The binder covered a largely helical surface of a glutathione transferase from the Asteraceae, where aromatic and aliphatic side chains lay among charged ones and beside a short loop.

Target sequence: MPNDAYEKAQARFWVKFIAEKCHRAIFKVISSHGEEQAVAEAHEQLQFLENELNVRGNKFFGGDNIGLVDICAGYTVFWAGAAEEAIGTEVVVTKDKFPKIREWCDNCINCQVVKDGLPPRESLVAYYKGWFGKP

Starting sequence of the 69-residue minibinder: SREEIAFFLLEMLIMARVAKSEEGKERLIKFGEAFAEAIGSEETEELVEEYLGMSREELLEKAREILEQ

Predicted structure:
């Protein structure tokens, strides 16, 4: 009983963190074309998530089964990669700085429930070139 | 803030707009619904609907406002 409520509260907190802190910080990096201060701020937010993943030590956020936090992360990292390619940078989620996030996100993206929702990467890249690209 | 969360959901819906299959669109829409339910905010859903009605220029201006927070 308390464990279910606790895990629901944890999932709620971390999907909010991804949306409010990680996505916002990465969007700031993309919209500024990789400005160093924006990158540093994004890395600060990602470090909180990296630390949590290290503490949990699971394949997926809550254990062996993919859940809402994992699906959220999968879509977010796919978006980030496409947006970064659109502006010509690869500075935010790197294996050498965030090995747990990278491994985790790769696992999430390879799950069918996430993969079925992913658009063609090149289509998303083209969309964001129109949004953030320079003439 | 609820504006930041609504903007996140808009970005996920943009992915649905570029999807090549109805299944892909459905998966992203279902995720957005599950996410909004998990955070428990009707105002977030209303903001997403508002943002969906905005032009690209209006959305960029809204994004700048959010980033200045």
């Amino acid at each position: 009983m308390p464990n279910d409520a606790y895990e629901k509260a944890q999932a709620r907190f971390w999907v909010k963190f991804i949306a409010e802190k990680c996505h916002r910080a990465i969007f700031k990096v993309i919209s500024s074309h990789g400005e160093e201060q924006a990158v540093a701020e994004a890395h600060e937010q990602l470090q909180f998530l990296e630390n949590e993943l290290n503490v949990r030590g699971n394949k997926f956020f809550g254990g062996d089964n993919i859940g809402l936090v994992d699906i959220c992360a999968g879509y977010t990292v796919f978006w980030a990669g496409a947006a970064e390619e659109a502006i010509g940078t690869e500075v935010v989620v790197t294996k050498d700085k965030f090995p747990k996030i990278r491994e985790w996100c790769d696992n999430c993206i390879n799950c069918q429930v996430v993969k079925d929702g992913l658009p063609p990467r090149e289509s998303l890249v083209a969309y964001y070139k129109g949004w953030f690209g320079k003439p | 803030s609820r504006e930041e969360i609504a903007f996140f959901l808009l970005e996920m819906l943009i992915m649905a707009r570029v999807a090549k299959s109805e299944e892909g669109k459905e998966r992203l829409i279902k995720f957005g619904e599950a996410f909004a339910e998990a955070i428990g905010s009707e105002e977030t859903e209303e903001l997403v609907e508002e943002y969906l009605g905005m032009s690209r220029e209006e959305l960029l201006e809204k994004a700048r406002e959010i980033l200045e927070q």

All structures and binding effects described here were predicted by computation, and none is an experimental finding. Each mutant carried two binder mutations and was compared with the parent sequence, meaning the best design up to that point.

The first mutant combined Leu67Glu and Gln69Trp at the binder's C-terminus. Leu67 had rested against the target's Phe27 and Lys28 and made a backbone hydrogen bond to its Arg24, which Gln69 only grazed. Under these mutations, predicted binding was worse. Trp69 settled against Arg24, but Glu67 kept only the Phe27 contact. Placing a charge against that aromatic ring may have cost more than the tryptophan added.

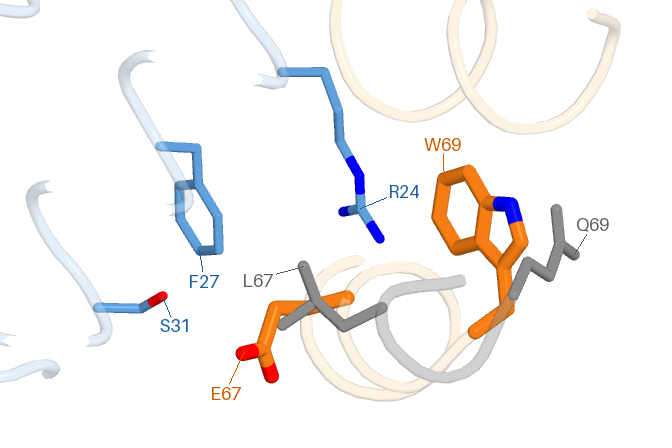
Leu67Glu and Gln69Trp near target Arg24, Phe27 and Ser31, with the old binder laid onto the new pose, old side chains in gray, new ones in orange and target residues in blue. Each close-up shows one of several predicted models, with close polar atoms joined by dashes; only those that persist from model to model count as bonds in the text.

Leu28Met and Leu60Glu replaced two leucines, one in helix 2 touching the target's Tyr75 and Gly117, the other in helix 4 touching its Trp131. The prediction: a better binder. Met28 stayed on Tyr75, while Glu60 kept the Trp131 contact and both leaned on and hydrogen-bonded to target Tyr127. The binder's Met12 and Met15 also reached target Trp79. Glutamate plausibly suited this spot because its methylenes can lie against rings while its carboxylate accepts a bond from a tyrosine hydroxyl. Both mutations were carried forward.

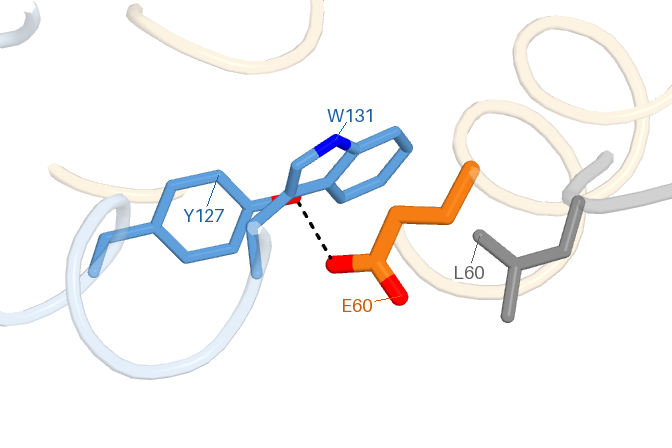
Leu60Glu with target Tyr127 and Trp131, the old binder laid onto the new pose.

Glu4Lys was paired with Arg64Phe. Glu4 had lain against the target's Arg24 and its like-charged Glu20, and Arg64 against its Trp131. The pair yielded a looser binder in the model. Lys4 kept Glu20 but left Arg24 and approached the target's positive Lys21. Phe64 stayed on Trp131, which the binder's Glu60 no longer touched. These small shifts did not single out a cause.

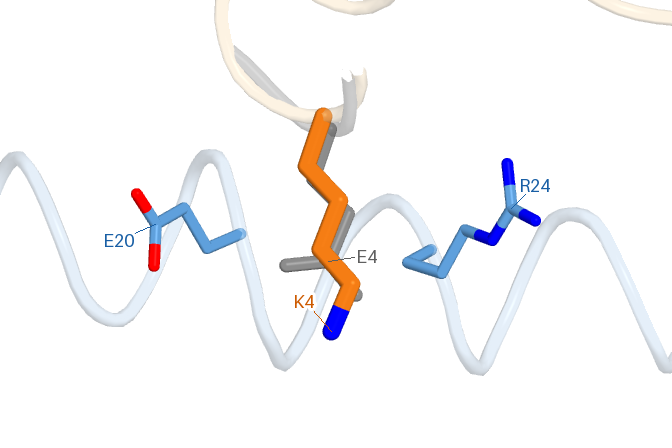
Glu4Lys with target Glu20 and Arg24.

Glu11Ile and Ile39Asp came next. Glu11 had touched the target's His23 and hydrogen-bonded to its Trp79 and Tyr128, while Ile39 had lain on its Lys16 with a backbone bond to its Arg12. Set against the parent sequence, this mutant's predicted binding was far inferior. Neither new residue held a steady contact, and the binder shifted, loosening the start of helix 1 from the target. Losing a polar anchor and a nonpolar contact together probably unsettled the pose.

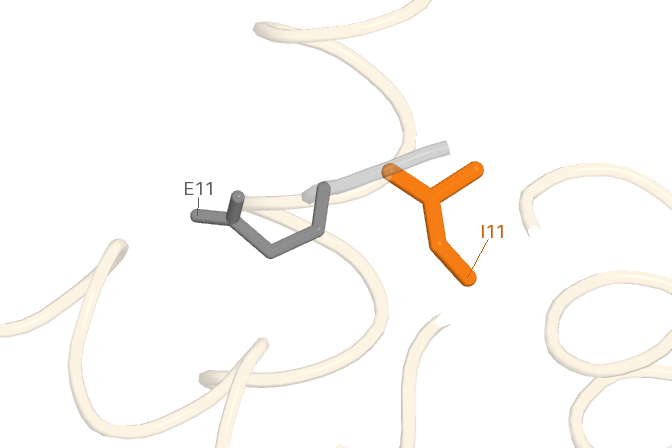
Glu11Ile, with the old binder laid onto the new pose.

Phe8Arg and Gly40Arg introduced two arginines. Phe8 had sat among the target's Ala19, His23 and Cys72, whereas Gly40, in a loop, had no lasting contact. Under this pair, predicted binding was much worse, and no reliable pose emerged. A charged group probably fitted poorly into the mostly nonpolar pocket around Phe8, although the loss of the loop glycine could also have mattered.

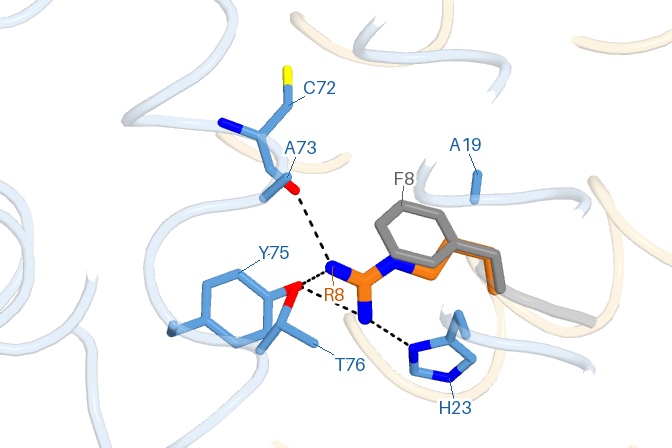
Phe8Arg with target Ala19, His23, Cys72 and Tyr75.

Ala34Glu and Glu60Lys altered an alanine resting on target Leu68 and the glutamate bonded to target Tyr127. The computed result: a much worse binder. Glu34 scarcely reached Leu68, Lys60 kept only target Trp131, and the binder's Gly24 and Arg27 lost a backbone hydrogen bond and a salt bridge, respectively, to target Asp116. Both the missing tyrosine bond and a carboxylate beside a leucine were plausible causes.

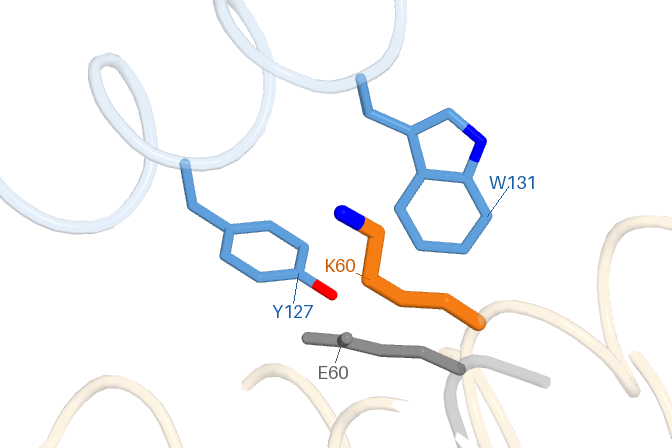
Glu60Lys with target Tyr127 and Trp131.

Phe7Leu and Glu11Asp shortened two side chains one turn apart on helix 1. Phe7 had touched the target's His23 and Phe27, and Glu11 had touched its His23 while bonding to its Trp79 and Tyr128. Together they yielded a tighter predicted binder. Leu7 only brushed His23, but Asp11 now hydrogen-bonded to that histidine and lay against Trp79. The shorter acid may have been better placed for the imidazole, with the smaller neighbor leaving it room. Both mutations joined the parent sequence.

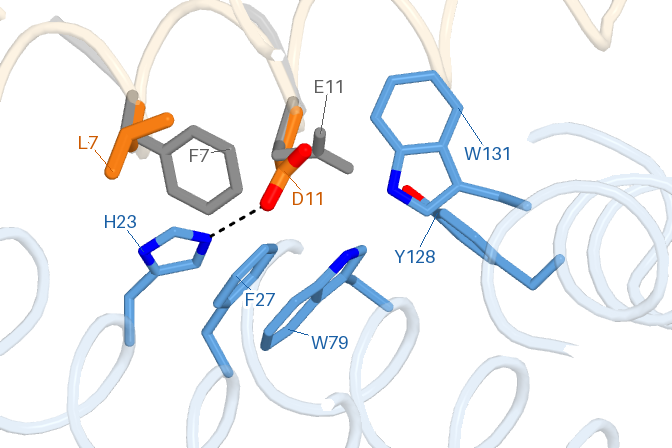
Glu11Asp and Phe7Leu with target His23, Phe27, Trp79 and Tyr128.

Met28Trp enlarged the residue on target Tyr75, and Glu60Leu restored the original leucine beside target Tyr127 and Trp131. The mutant's modelled binding proved far inferior to that of the parent sequence. Trp28 added contacts with the target's Gly117 and Leu118, including a hydrogen bond to the Gly117 backbone, while Leu60 touched both rings but could not bond to Tyr127. That lost bond, or crowding by the indole, may have outweighed the added contacts.

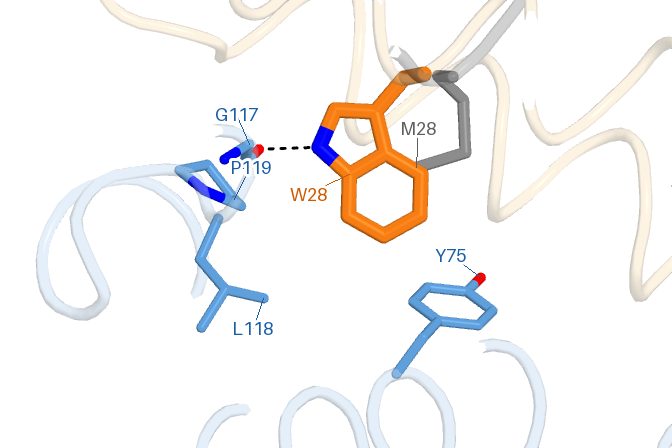
Met28Trp with target Tyr75, Gly117, Leu118 and Pro119.

Ile5Leu and Ala19Pro lay near opposite ends of helix 1, where Ile5 had touched target Glu20 and Ala19 target Pro119. Under these mutations, binding was predicted to be much worse, and the binder could not be placed with confidence. Proline was the likelier culprit, since it lacks the amide hydrogen that a helix needs, but the milder leucine swap was not tested alone.

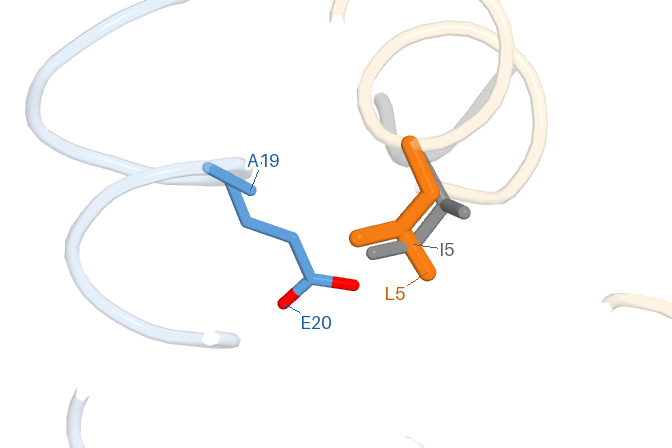
Ile5Leu with target Ala19 and Glu20.

Asp11Glu and Glu60Met changed the acids that hydrogen-bonded to the target's His23 and Tyr127, respectively. The model's verdict: a worse binder. Glu11 bonded to target Tyr128 instead and merely rested against His23 and Phe27. Met60 covered target Tyr127 and Trp131 without a hydrogen bond. The result suggested that nonpolar contact was an incomplete substitute for at least one of the two original bonds.

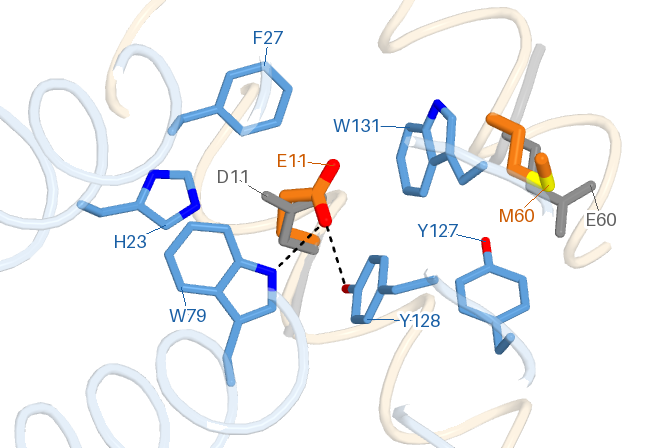
Asp11Glu and Glu60Met with target His23, Phe27, Tyr127, Tyr128 and Trp131.

Phe8Gln was combined with Arg56Trp. Phe8 had filled the pocket at the target's Ala19, His23 and Cys72, and Arg56 had leaned on its Tyr127. The pair yielded a far looser binder in the prediction. Trp56 stayed on Tyr127, and Gln8 formed hydrogen bonds to target Tyr75 and the Cys72 backbone, but the binder's Met12 and Met15 both left target Trp79. The new bonds apparently did not repay the loss of a buried ring.

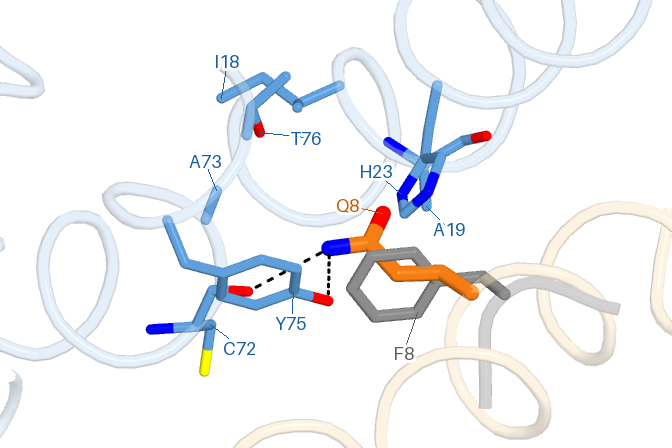
Phe8Gln with target Ala19, His23, Cys72 and Tyr75.

Phe8His put a smaller, polar ring into the same pocket, and Met28Leu returned the residue on target Tyr75 to leucine. Compared with the parent sequence, predicted binding was far inferior, with no dependable pose. Because Leu28 had been compatible with a defined pose in the starting design, suspicion fell mainly on histidine. A ring alone did not seem to satisfy this pocket.

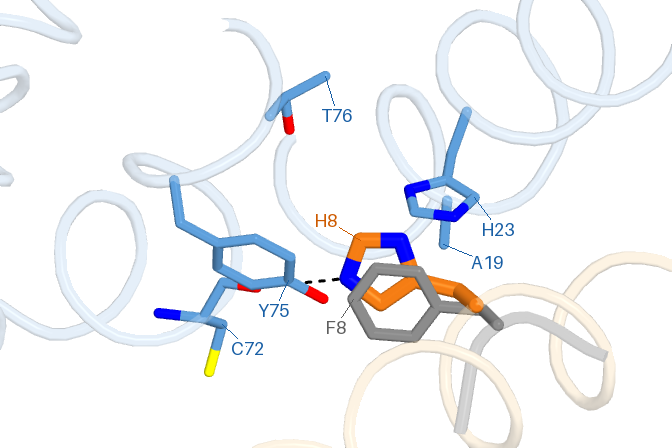
Phe8His with target Ala19, His23, Cys72 and Tyr75.

Met15Ile and Arg27Ala both faced the target's loop region. Met15 had touched target Tyr75, Trp79, Leu118, Pro119 and Leu124, and Arg27 had lain along target Val113, Asp116 and Gly117. Under this pair, predicted binding was essentially unaffected. Ile15 kept all its partners except Tyr75, while Ala27 kept only Asp116. Another nonpolar residue seemed able to serve at 15, and the long arginine appeared dispensable. The parent sequence was retained.

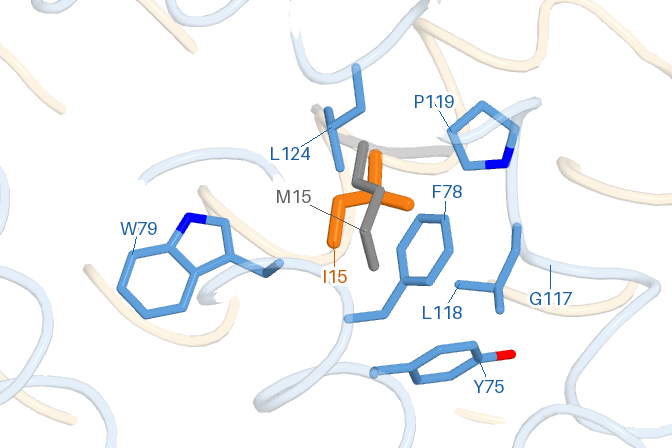
Met15Ile with target Tyr75, Trp79, Leu118, Pro119 and Leu124.

Gly24Ala and Ala63Ile enlarged two small residues. Gly24 had made a backbone-to-backbone hydrogen bond with target Asp116, and Ala63 had touched target Trp131. The predicted outcome: a better binder. Ala24 preserved the bond and added contact with target Gly117, while Ile63 remained on Trp131. Alanine may have steadied helix 2 and filled a small gap, and isoleucine may have covered the indole more fully. Both were carried forward, with their separate shares unknown.

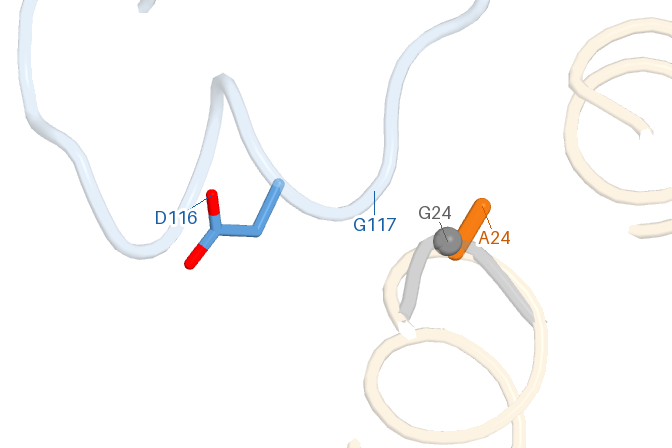
Gly24Ala with target Asp116 and Gly117.

Ala24Gly and Glu60Leu reverted the residue against the target's Asp116 and Gly117 and the one bonded to its Tyr127. They yielded a far looser binder in the model. Gly24 lost the backbone bond and hardly met either partner, while Leu60 lay on target Tyr127 and Trp131 without hydrogen bonding. The binder had probably weakened its hold at two separate sites at once.

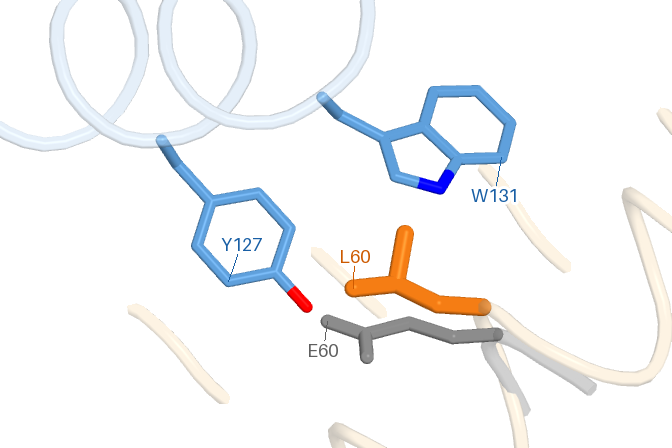
Glu60Leu with target Tyr127 and Trp131.

Glu4Lys returned, this time with Arg56Ile. Glu4 had touched the target's Glu20 and Arg24, and Arg56 its Tyr127. Set against the parent sequence, the mutant was about equal in predicted binding and was not adopted. Lys4 kept both contacts, trading a like-charged neighbor in Glu20 for another in target Lys21, and Ile56 stayed on Tyr127. This patch of mixed charge seemed to accept either sign, so Lys4 alone was unlikely to explain the earlier decline.

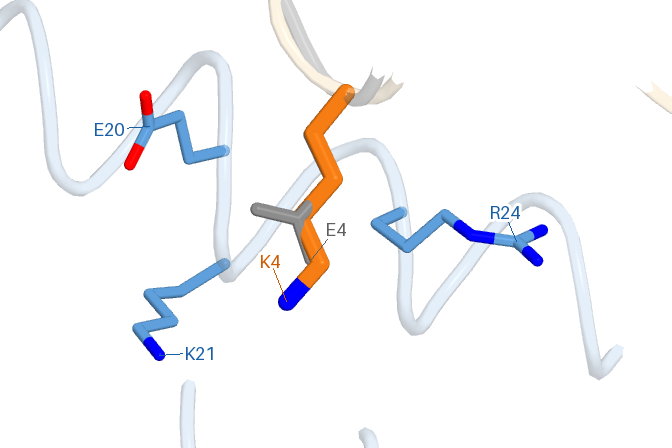
Glu4Lys with target Glu20, Lys21 and Arg24.

Phe8Glu placed an acid where the ring had met the target's Ala19, His23 and Cys72, and Ile63Val trimmed the side chain on its Trp131. Under these mutations, computed binding was much worse. Val63 still touched Trp131, and Glu8 hydrogen-bonded to target His23 and Tyr75, but it lost Cys72, and the binder's Met12 left target Trp79. As with glutamine, polar bonds seemed a poor exchange for nonpolar filling.

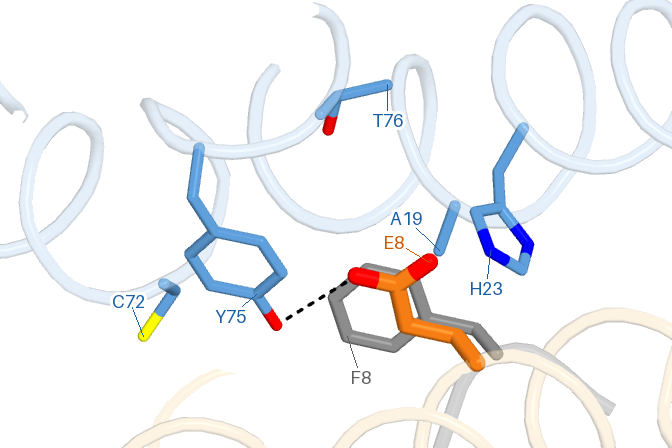
Phe8Glu with target Ala19, His23, Cys72 and Tyr75.

Arg27Glu and Phe35Lys both lay in helix 2. Arg27 had run along the target's Val113, Asp116 and Gly117, and Phe35 had covered its Val15 and Ala19. The prediction: a much worse binder, for which no trustworthy pose was found. Lysine would have brought a charge onto a nonpolar patch, and glutamate would have faced the like charge of Asp116, so either could have been responsible.

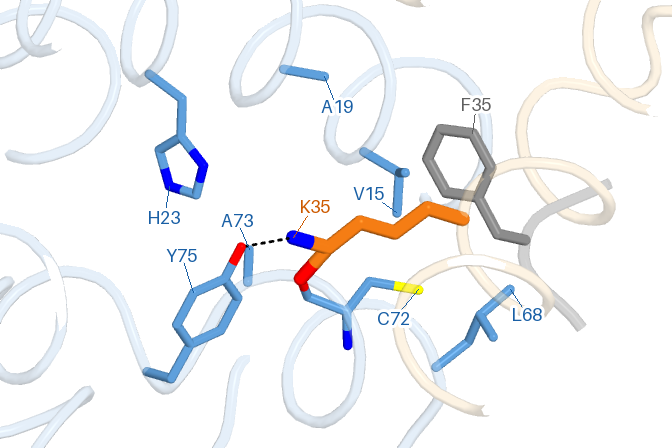
Phe35Lys with target Val15, Ala19, Leu68 and Cys72.

Ser1Thr accompanied Glu60Lys. Ser1 had made a backbone hydrogen bond to target Glu20, and Glu60 had bonded to target Tyr127 while touching its Trp131. The pair yielded a looser predicted binder. Thr1 preserved its bond, whereas Lys60 again lost Tyr127 entirely and kept only Trp131. With so little altered at the N-terminus, the loss of the glutamate was the more probable cause.

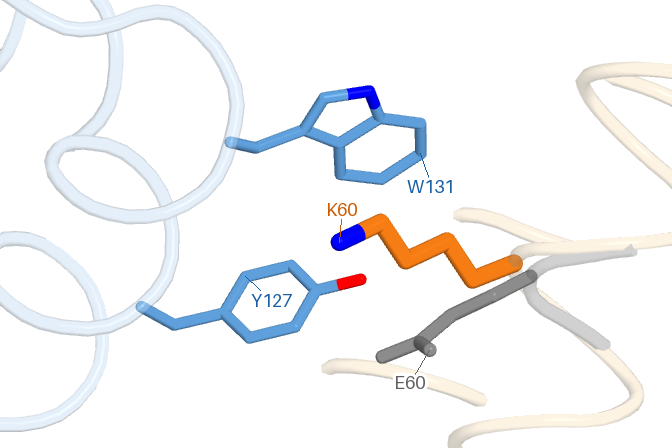
Glu60Lys with target Tyr127 and Trp131.

The best design overall was the one that arose from Gly24Ala and Ala63Ile, and it also carried Phe7Leu, Glu11Asp, Leu28Met and Leu60Glu. Its predicted binding was far better than that of the starting design, and its interface was modelled with confidence.

Final sequence: SREEIALFLLDMLIMARVAKSEEAKERMIKFGEAFAEAIGSEETEELVEEYLGMSREELEEKIREILEQ

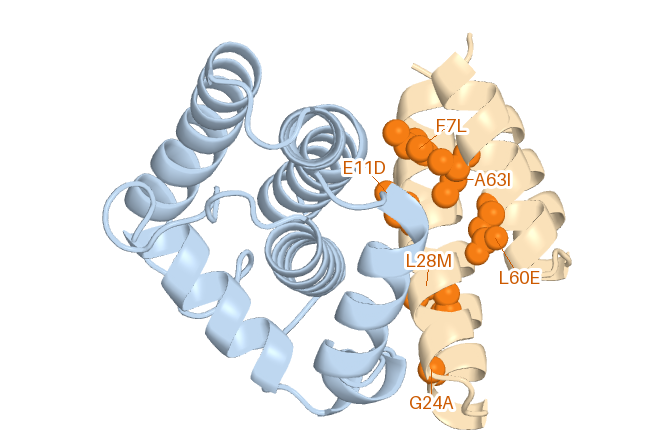
The whole final complex, with the target in pale blue, the binder in pale orange and side chains that differ from the start as orange spheres.

The predictions favored a nonpolar core flanked by a few well-placed hydrogen bonds, although every mutation was judged alongside another. In that core, binder Phe8 filled the pocket at target Ala19, His23 and Cys72, and all four mutants with a polar or charged residue there fared much worse. Binder Phe35 covered target Val15 and Ala19, while Met12, Met28 and the unmutated Phe31 gathered around target Tyr75. Binder position 15 accepted methionine or isoleucine against target Trp79 and the neighboring loop.

Around the core, the predictions favored aspartate at binder position 11 for target His23, with leucine beside it at 7, and glutamate at 60 for target Tyr127. Every mutant that gave up Glu60 lost ground. The best design also had alanine at 24 against target Asp116 and Gly117, isoleucine at 63 on target Trp131, and leucine at 67 on target Phe27. Binder positions 4, 27 and 56 showed some freedom. The computed results argued against charges at binder positions 34, 35, 39 and 67, an acid facing target Asp116, tryptophan at 28 and proline in helix 1, and most consistently against trading Phe8 for polar contacts.